# Mutating a minibinder against an OB domain-containing protein

The target is an OB domain-containing protein from Methanomassiliicoccales.

Target sequence: MNFTIKEAPGIGVEMANVKKIVDLKDREEVTMEVEVVKIFAPREFIRKDGRPGKVRNIMVKDDTGDCRLALWDDDTDLIERLGITVGSRLRCQDCYVKQTDYGTDVGKGKKGSIALI

Starting binder sequence: MTERELRRLLERLFPHIADRFFSEAEEHGMAPTYQNFSGHFSGELEEFLENKGLTAPRIMRLARRIFREFFEEFMEEYRRSQ

Predicted starting complex, target first:
């Protein structure tokens, strides 16, 4: 076994990985720093197994563009828990990018985090 | 604006909203029903129309009806491809 543990791990708050919206690529996990432009109400949906789910979209921007950020299930409450309003600045860490010809969507998964900055 | 003109405009938008919806439905276990679809798209459709100055309530209702028709047609084709 040639594995070597050489240093304390970064805690996943690596500022060097912050990307601008224009630089986001499909299927990447990224950290971005954005401003909230619009907050939609949470919406309920029905899962295939009949259990309820929730989703909440917000529109966010930086100096290069805008994108949609999706919050799922318990994460839909982050807006109220963190006191996020239009104009709030957020660091969105380890979020998953989905990109099409018509726009960029970013999702917070279970490993991702959102903090006011 | 006529219904035909609005339909042509929405034909360009619908595939992208639908593609995103079904991707998210697969990832999060969301049932692929019109009820779930309409909840998912309504803010985006409204924003798209507002950006084009198409804010009359009649136009908004027509746009939602057209999107429902597109969804139903898409689901018929999808089921046949299974």

None of these binders has been made or assayed; all structures and outcomes are computed.

## Design 1: His40→Tyr + Arg79→Glu

This pair comes out behind the starting binder in the prediction. Originally, His40 in helix 2 only grazes target Arg43, and Arg79 in helix 3 has no stable partner on the target. The mutant cannot be placed reliably, so contacts do not explain the loss. The starting binder remains the incumbent, the best design so far.

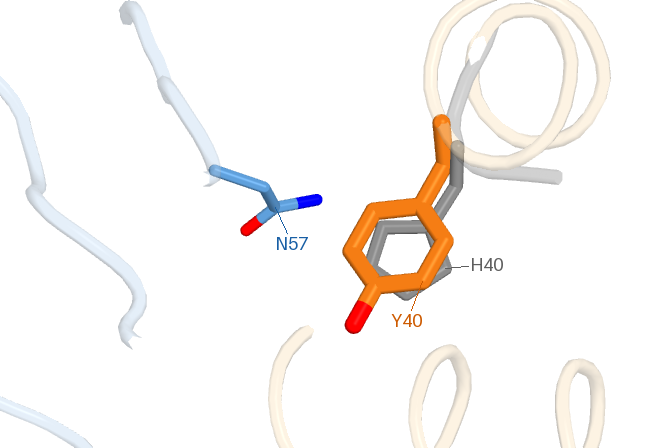
His40→Tyr near target Asn57, with the old side chain gray, the new one orange and the target's residues blue. In every panel, a dashed line is a polar contact in that particular model; only those that persist from model to model count as bonds in the text.

## Design 2: Gly39→Glu + Glu47→Met

The modelled interaction gets stronger, and both helix 2 mutations enter the incumbent. Gly39 offered target Arg43 a backbone hydrogen bond; Glu39 lies against it in a salt bridge, while its backbone bonds to target Asn57. Glu47 scarcely reached target Phe40 and Met59, whereas Met47 nestles against Val37, Lys38, Met59 and Asp66.

The binder also shifts, gaining hydrogen bonds to target Thr100 and Gly103 and losing those to Ile46. Neither mutation can be credited alone.

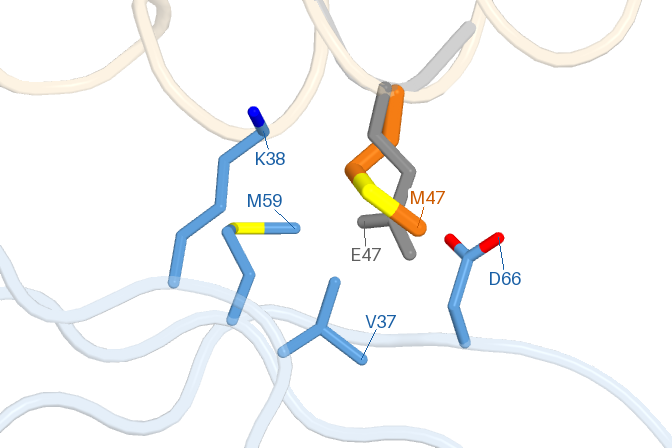
Glu47→Met among target Val37, Lys38, Met59 and Asp66, with the old binder superposed on the new pose.

## Design 3: Gly29→Asp

Aspartate here is expected to reduce affinity, so Gly29 stays. This loop position keeps its backbone hydrogen bond with target Lys48 and adds packing against Arg47 and Lys48. Elsewhere, however, binder His16 and Arg20 lose hydrogen bonds to target Thr100 and Gly103, respectively, which may outweigh the local gain.

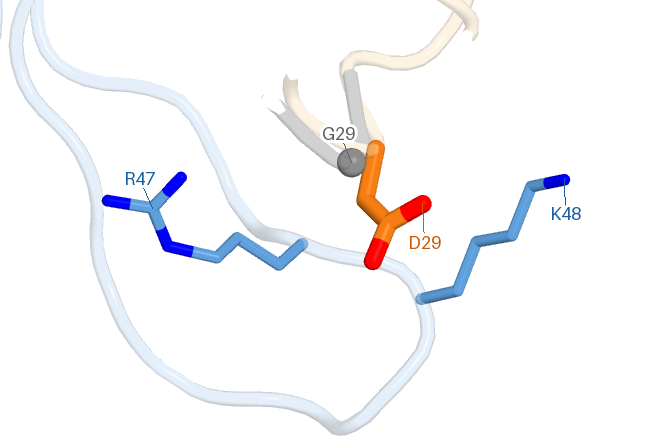
Gly29→Asp beside target Arg47 and Lys48.

## Design 4: Asn51→Trp

This design comes out ahead in the prediction and becomes the incumbent. Asn51 in helix 2 hydrogen-bonded to target Asp66. Tryptophan preserves that bond and packs against both Asp66 and Met59, so its broad ring probably helps by covering more surface. The pose shifts too, restoring the backbone bond between binder Ala31 and target Ile46 while giving up the bonds to target Thr100 and Gly103.

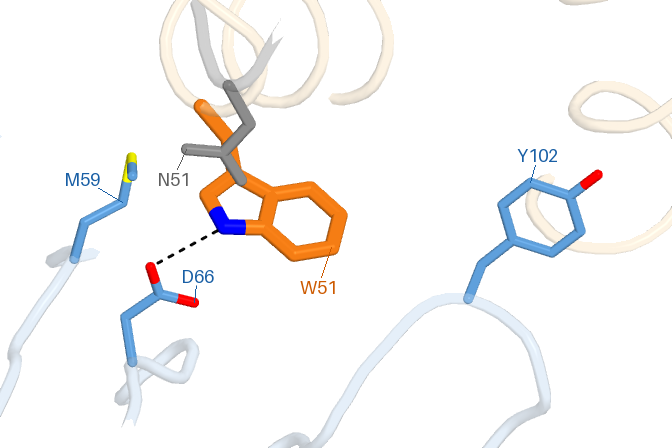
Asn51→Trp with target Met59, Asp66 and Tyr102, the old binder overlaid on the new pose.

## Design 5: Glu27→Met

The mutation is predicted to be severely damaging and is discarded. Glu27 in helix 1 formed a salt bridge with target Lys98; uncharged methionine merely brushes target Tyr96. Binder Ser23 also loses its hydrogen bond to Lys98, suggesting that the glutamate holds this lysine within a small polar network.

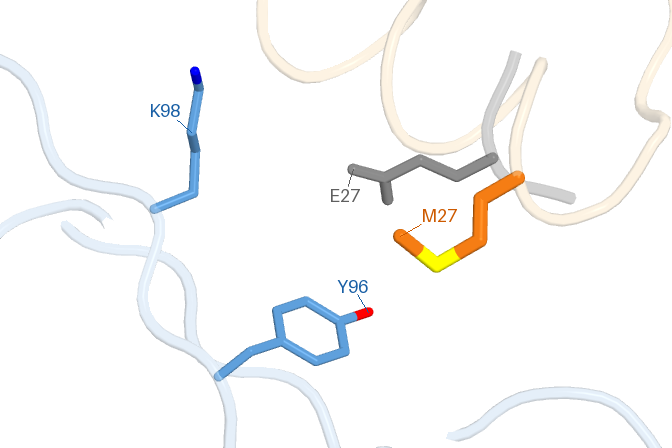
Glu27→Met near target Tyr96 and Lys98.

## Design 6: Ser23→Asp + His28→Tyr

By the model, this helix 1 variant is far less likely to bind, and the incumbent stands. Ser23 hydrogen-bonded to target Lys98, while His28 rested on target Trp72 and bonded through its backbone to Arg47. No dependable arrangement emerges for the mutant complex, leaving the responsible mutation unidentified.

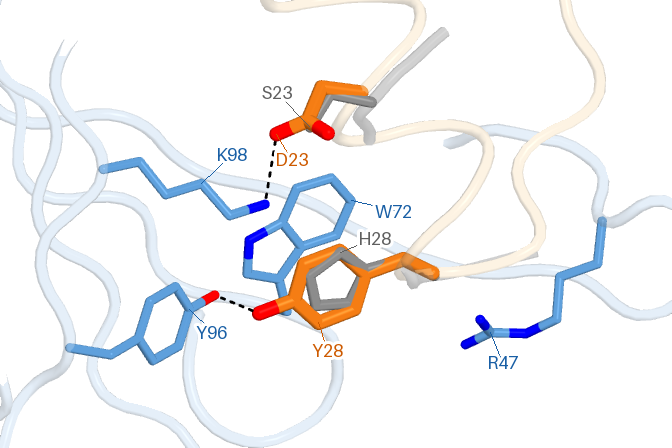
Ser23→Asp + His28→Tyr with target Arg47, Trp72, Tyr96 and Lys98.

## Design 7: Met47→Glu

Restoring glutamate is expected to enhance affinity greatly, giving a new incumbent. Met47 by now lay against target Phe40, Asn57, Met59 and Arg68. Glu47 keeps the Phe40 contact, forms salt bridges with Arg43 and Arg68, and hydrogen-bonds to Asn57. Binder Glu44 gains a bridge to Arg43 and binder Phe48 meets target Tyr102, although Trp51 loses its bond to target Asp66.

A carboxylate plausibly suits these arginines better than methionine does. The same glutamate made little contact at the start, so its value appears to depend on its surroundings, which now include binder Glu39 and Trp51.

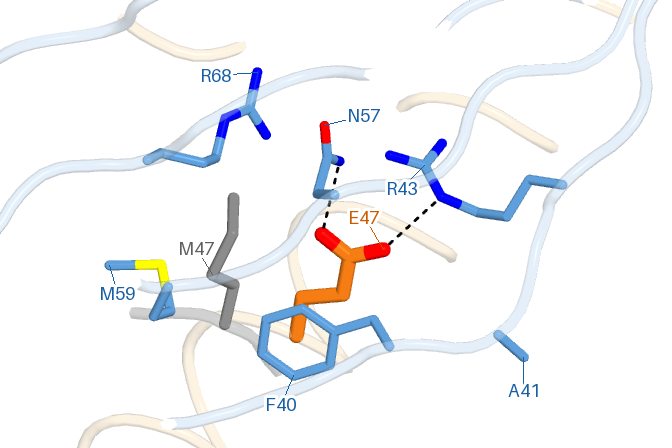
Met47→Glu among target Phe40, Arg43, Asn57, Met59 and Arg68.

## Design 8: Gly29→Glu

Glutamate is predicted to be tolerated, without benefit, and Gly29 is retained. The backbone bond to target Lys48 persists and the side chain adds no contact. Negative charge alone therefore seems not to explain the earlier loss with aspartate.

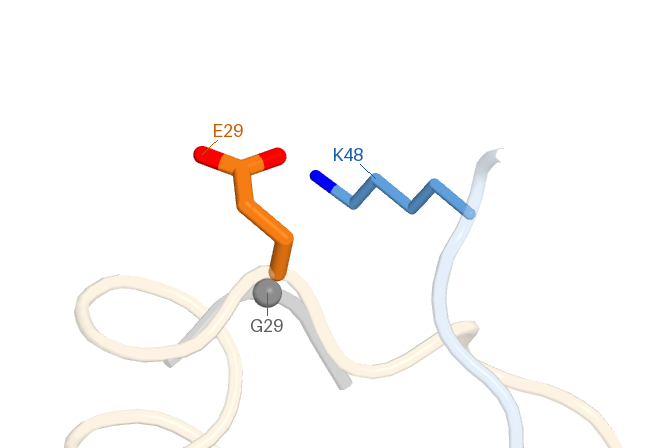
Gly29→Glu next to target Lys48.

## Design 9: Pro32→Asp

The modelled interaction is essentially unchanged, so the incumbent keeps proline. Pro32, in the loop, leaned on target Lys48, while aspartate finds no lasting partner. That packing apparently contributes little.

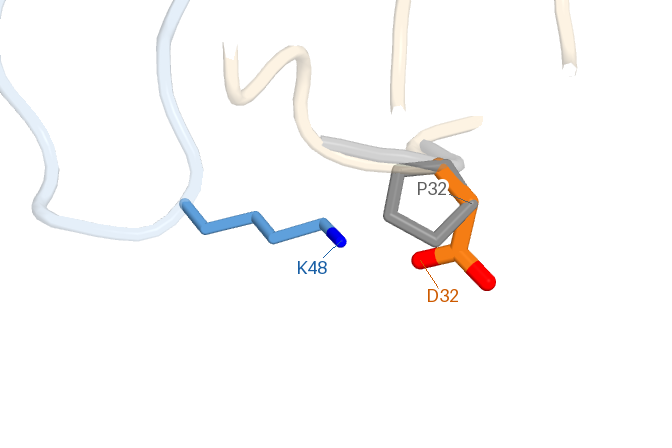
Pro32→Asp near target Lys48.

## Design 10: Phe48→Ile

This design comes out about level in the prediction and is not adopted. Phe48 in helix 2 touched target Tyr102, and the smaller isoleucine makes no consistent contact. The meeting of aromatic rings thus looks dispensable.

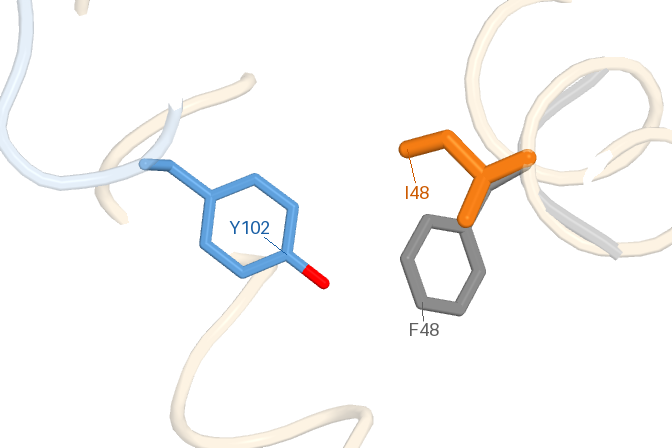
Phe48→Ile with target Tyr102.

## Design 11: Leu13→Ile + Glu44→Trp

The modelled interaction gets much weaker, and neither mutation is kept. Position 13 in helix 1 contacts target Tyr102 with either side chain. In helix 2, Trp44 lies against target Arg68 but forfeits the glutamate's salt bridges to Arg43 and Arg68. Lost charge pairing is the likelier cause, though the two mutations are not separated.

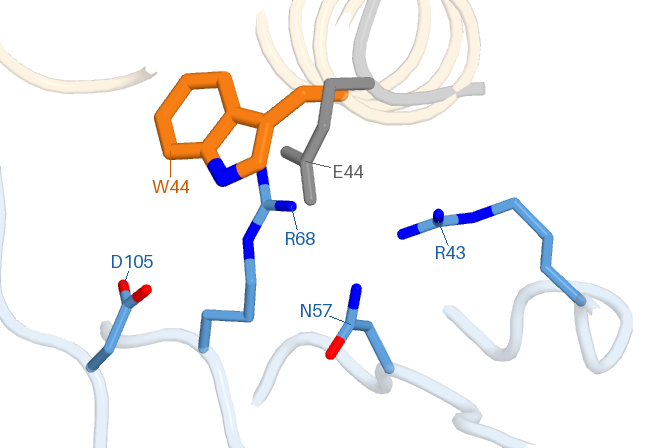
Glu44→Trp among target Arg43, Asn57, Arg68 and Asp105.

## Design 12: Glu47→Asp

A large drop in affinity is predicted, so Glu47 stays. Aspartate still touches target Phe40 and pairs with Arg43, but misses the Arg68 salt bridge and the Asn57 hydrogen bond. It carries the same charge on a side chain one methylene shorter, which suggests that reach matters here.

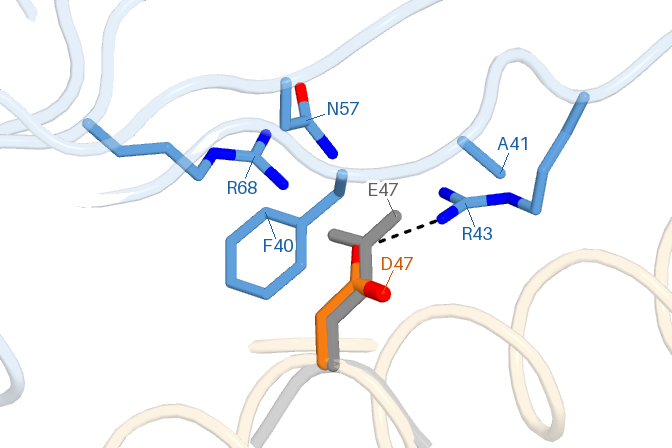
Glu47→Asp with target Phe40, Arg43, Asn57 and Arg68.

## Design 13: His28→Gly

By the model, this variant is less likely to bind, and histidine is retained. His28 packed against and hydrogen-bonded to target Trp72, with a backbone bond to Arg47. Glycine only skims target Lys48, and the bridge from binder Glu27 to target Lys98 also disappears. The ring may help seat this end of helix 1.

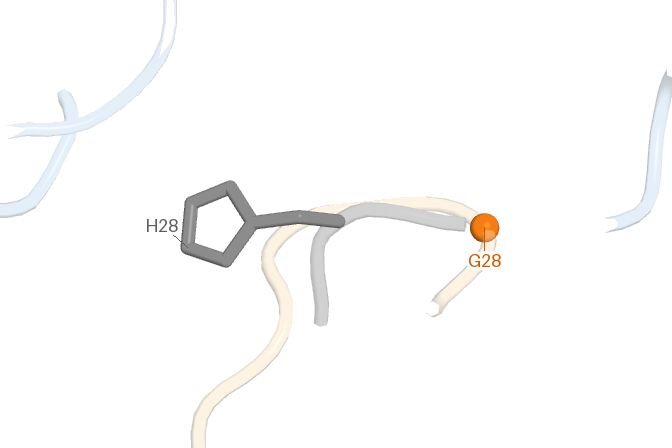
His28→Gly, with the old binder superposed on the new pose and no target residue near enough to draw.

## Design 14: His40→Tyr + Glu44→Tyr

The pair falls far behind in the prediction and is set aside. Either residue at position 40 hardly reaches target Arg43. Tyr44 packs against target Arg68 and hydrogen-bonds to it and Asp105, but the glutamate's salt bridges vanish. Binder Glu24 also loses its bridge to Arg68, and binder Ser23 and Glu27 release target Lys98. Neutral hydrogen bonds seem a poor substitute for charge at position 44, although Tyr40 may share the blame.

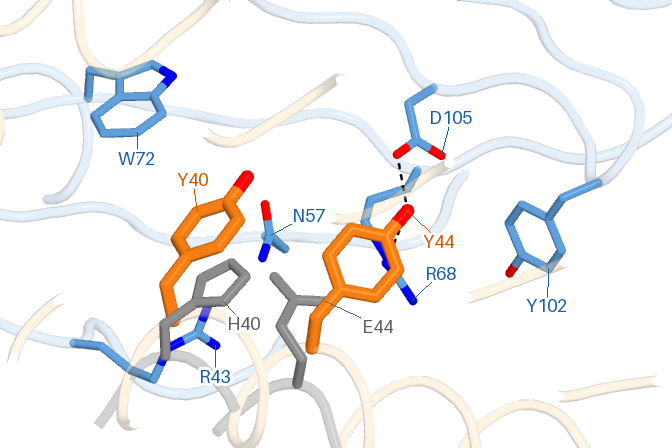
His40→Tyr + Glu44→Tyr with target Arg43, Asn57, Arg68, Trp72, Tyr102 and Asp105.

## Design 15: Glu50→Leu

Expected affinity stays about the same, as does the incumbent. Glu50 in helix 2 lay against target Lys38 and Phe40, forming a salt bridge with the lysine. Leucine keeps only the Phe40 contact. Either the bridge is worth little or nonpolar packing compensates.

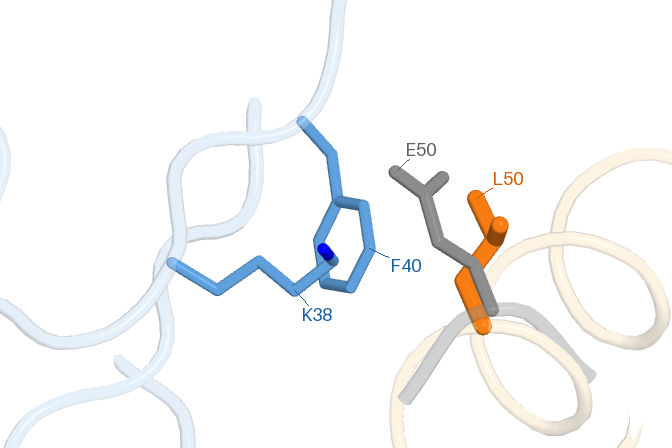
Glu50→Leu beside target Lys38 and Phe40.

## Design 16: Trp51→Tyr

Tyrosine is predicted to be tolerated but does not displace tryptophan. Trp51 covered target Val37, Lys38 and Met59. Tyr51 keeps Lys38 and Met59, trading Val37 for packing and a hydrogen bond with Asp66. Either aromatic ring appears to serve.

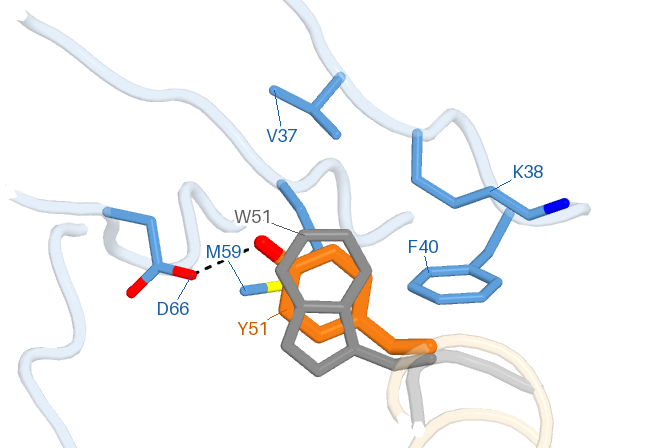
Trp51→Tyr among target Val37, Lys38, Phe40, Met59 and Asp66.

## The resulting binder and what the target favors

Design 7 is the best overall, far ahead of the starting binder in the prediction. With position 47 back to glutamate, its net mutations are Gly39→Glu + Asn51→Trp. Glu39 has no steady target contact in the final complex, so its contribution is unclear.

Final binder sequence: MTERELRRLLERLFPHIADRFFSEAEEHGMAPTYQNFSEHFSGELEEFLEWKGLTAPRIMRLARRIFREFFEEFMEEYRRSQ

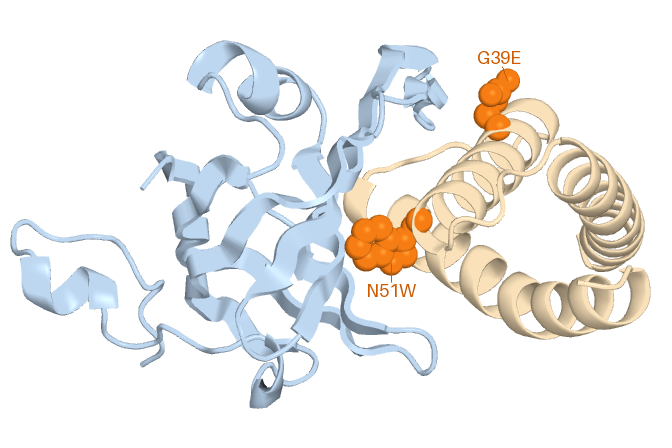
The final complex, with the target pale blue, the binder pale orange and the Gly39→Glu + Asn51→Trp side chains as orange spheres.

Above all, the predictions favor acidic side chains that reach the basic residues on the target's strands: binder Glu27 for target Lys98, and binder Glu47, probably with Glu44, for target Arg43 and Arg68. They also favor histidine at binder position 28 against target Trp72, and tryptophan or tyrosine at position 51 over target Met59. The binder's loop pairs its backbone with target Ile46 and Lys48, and accepts glycine or glutamate at position 29. Positions 32, 48 and 50 tolerate the substitutions tried.

The predictions argue against methionine at 27, methionine or aspartate at 47 in the final setting, glycine at 28 and aspartate at 29. Aromatic residues at 44 also look unfavorable, as do the combinations containing Tyr40 or Asp23 with Tyr28, although that evidence comes only from paired mutations.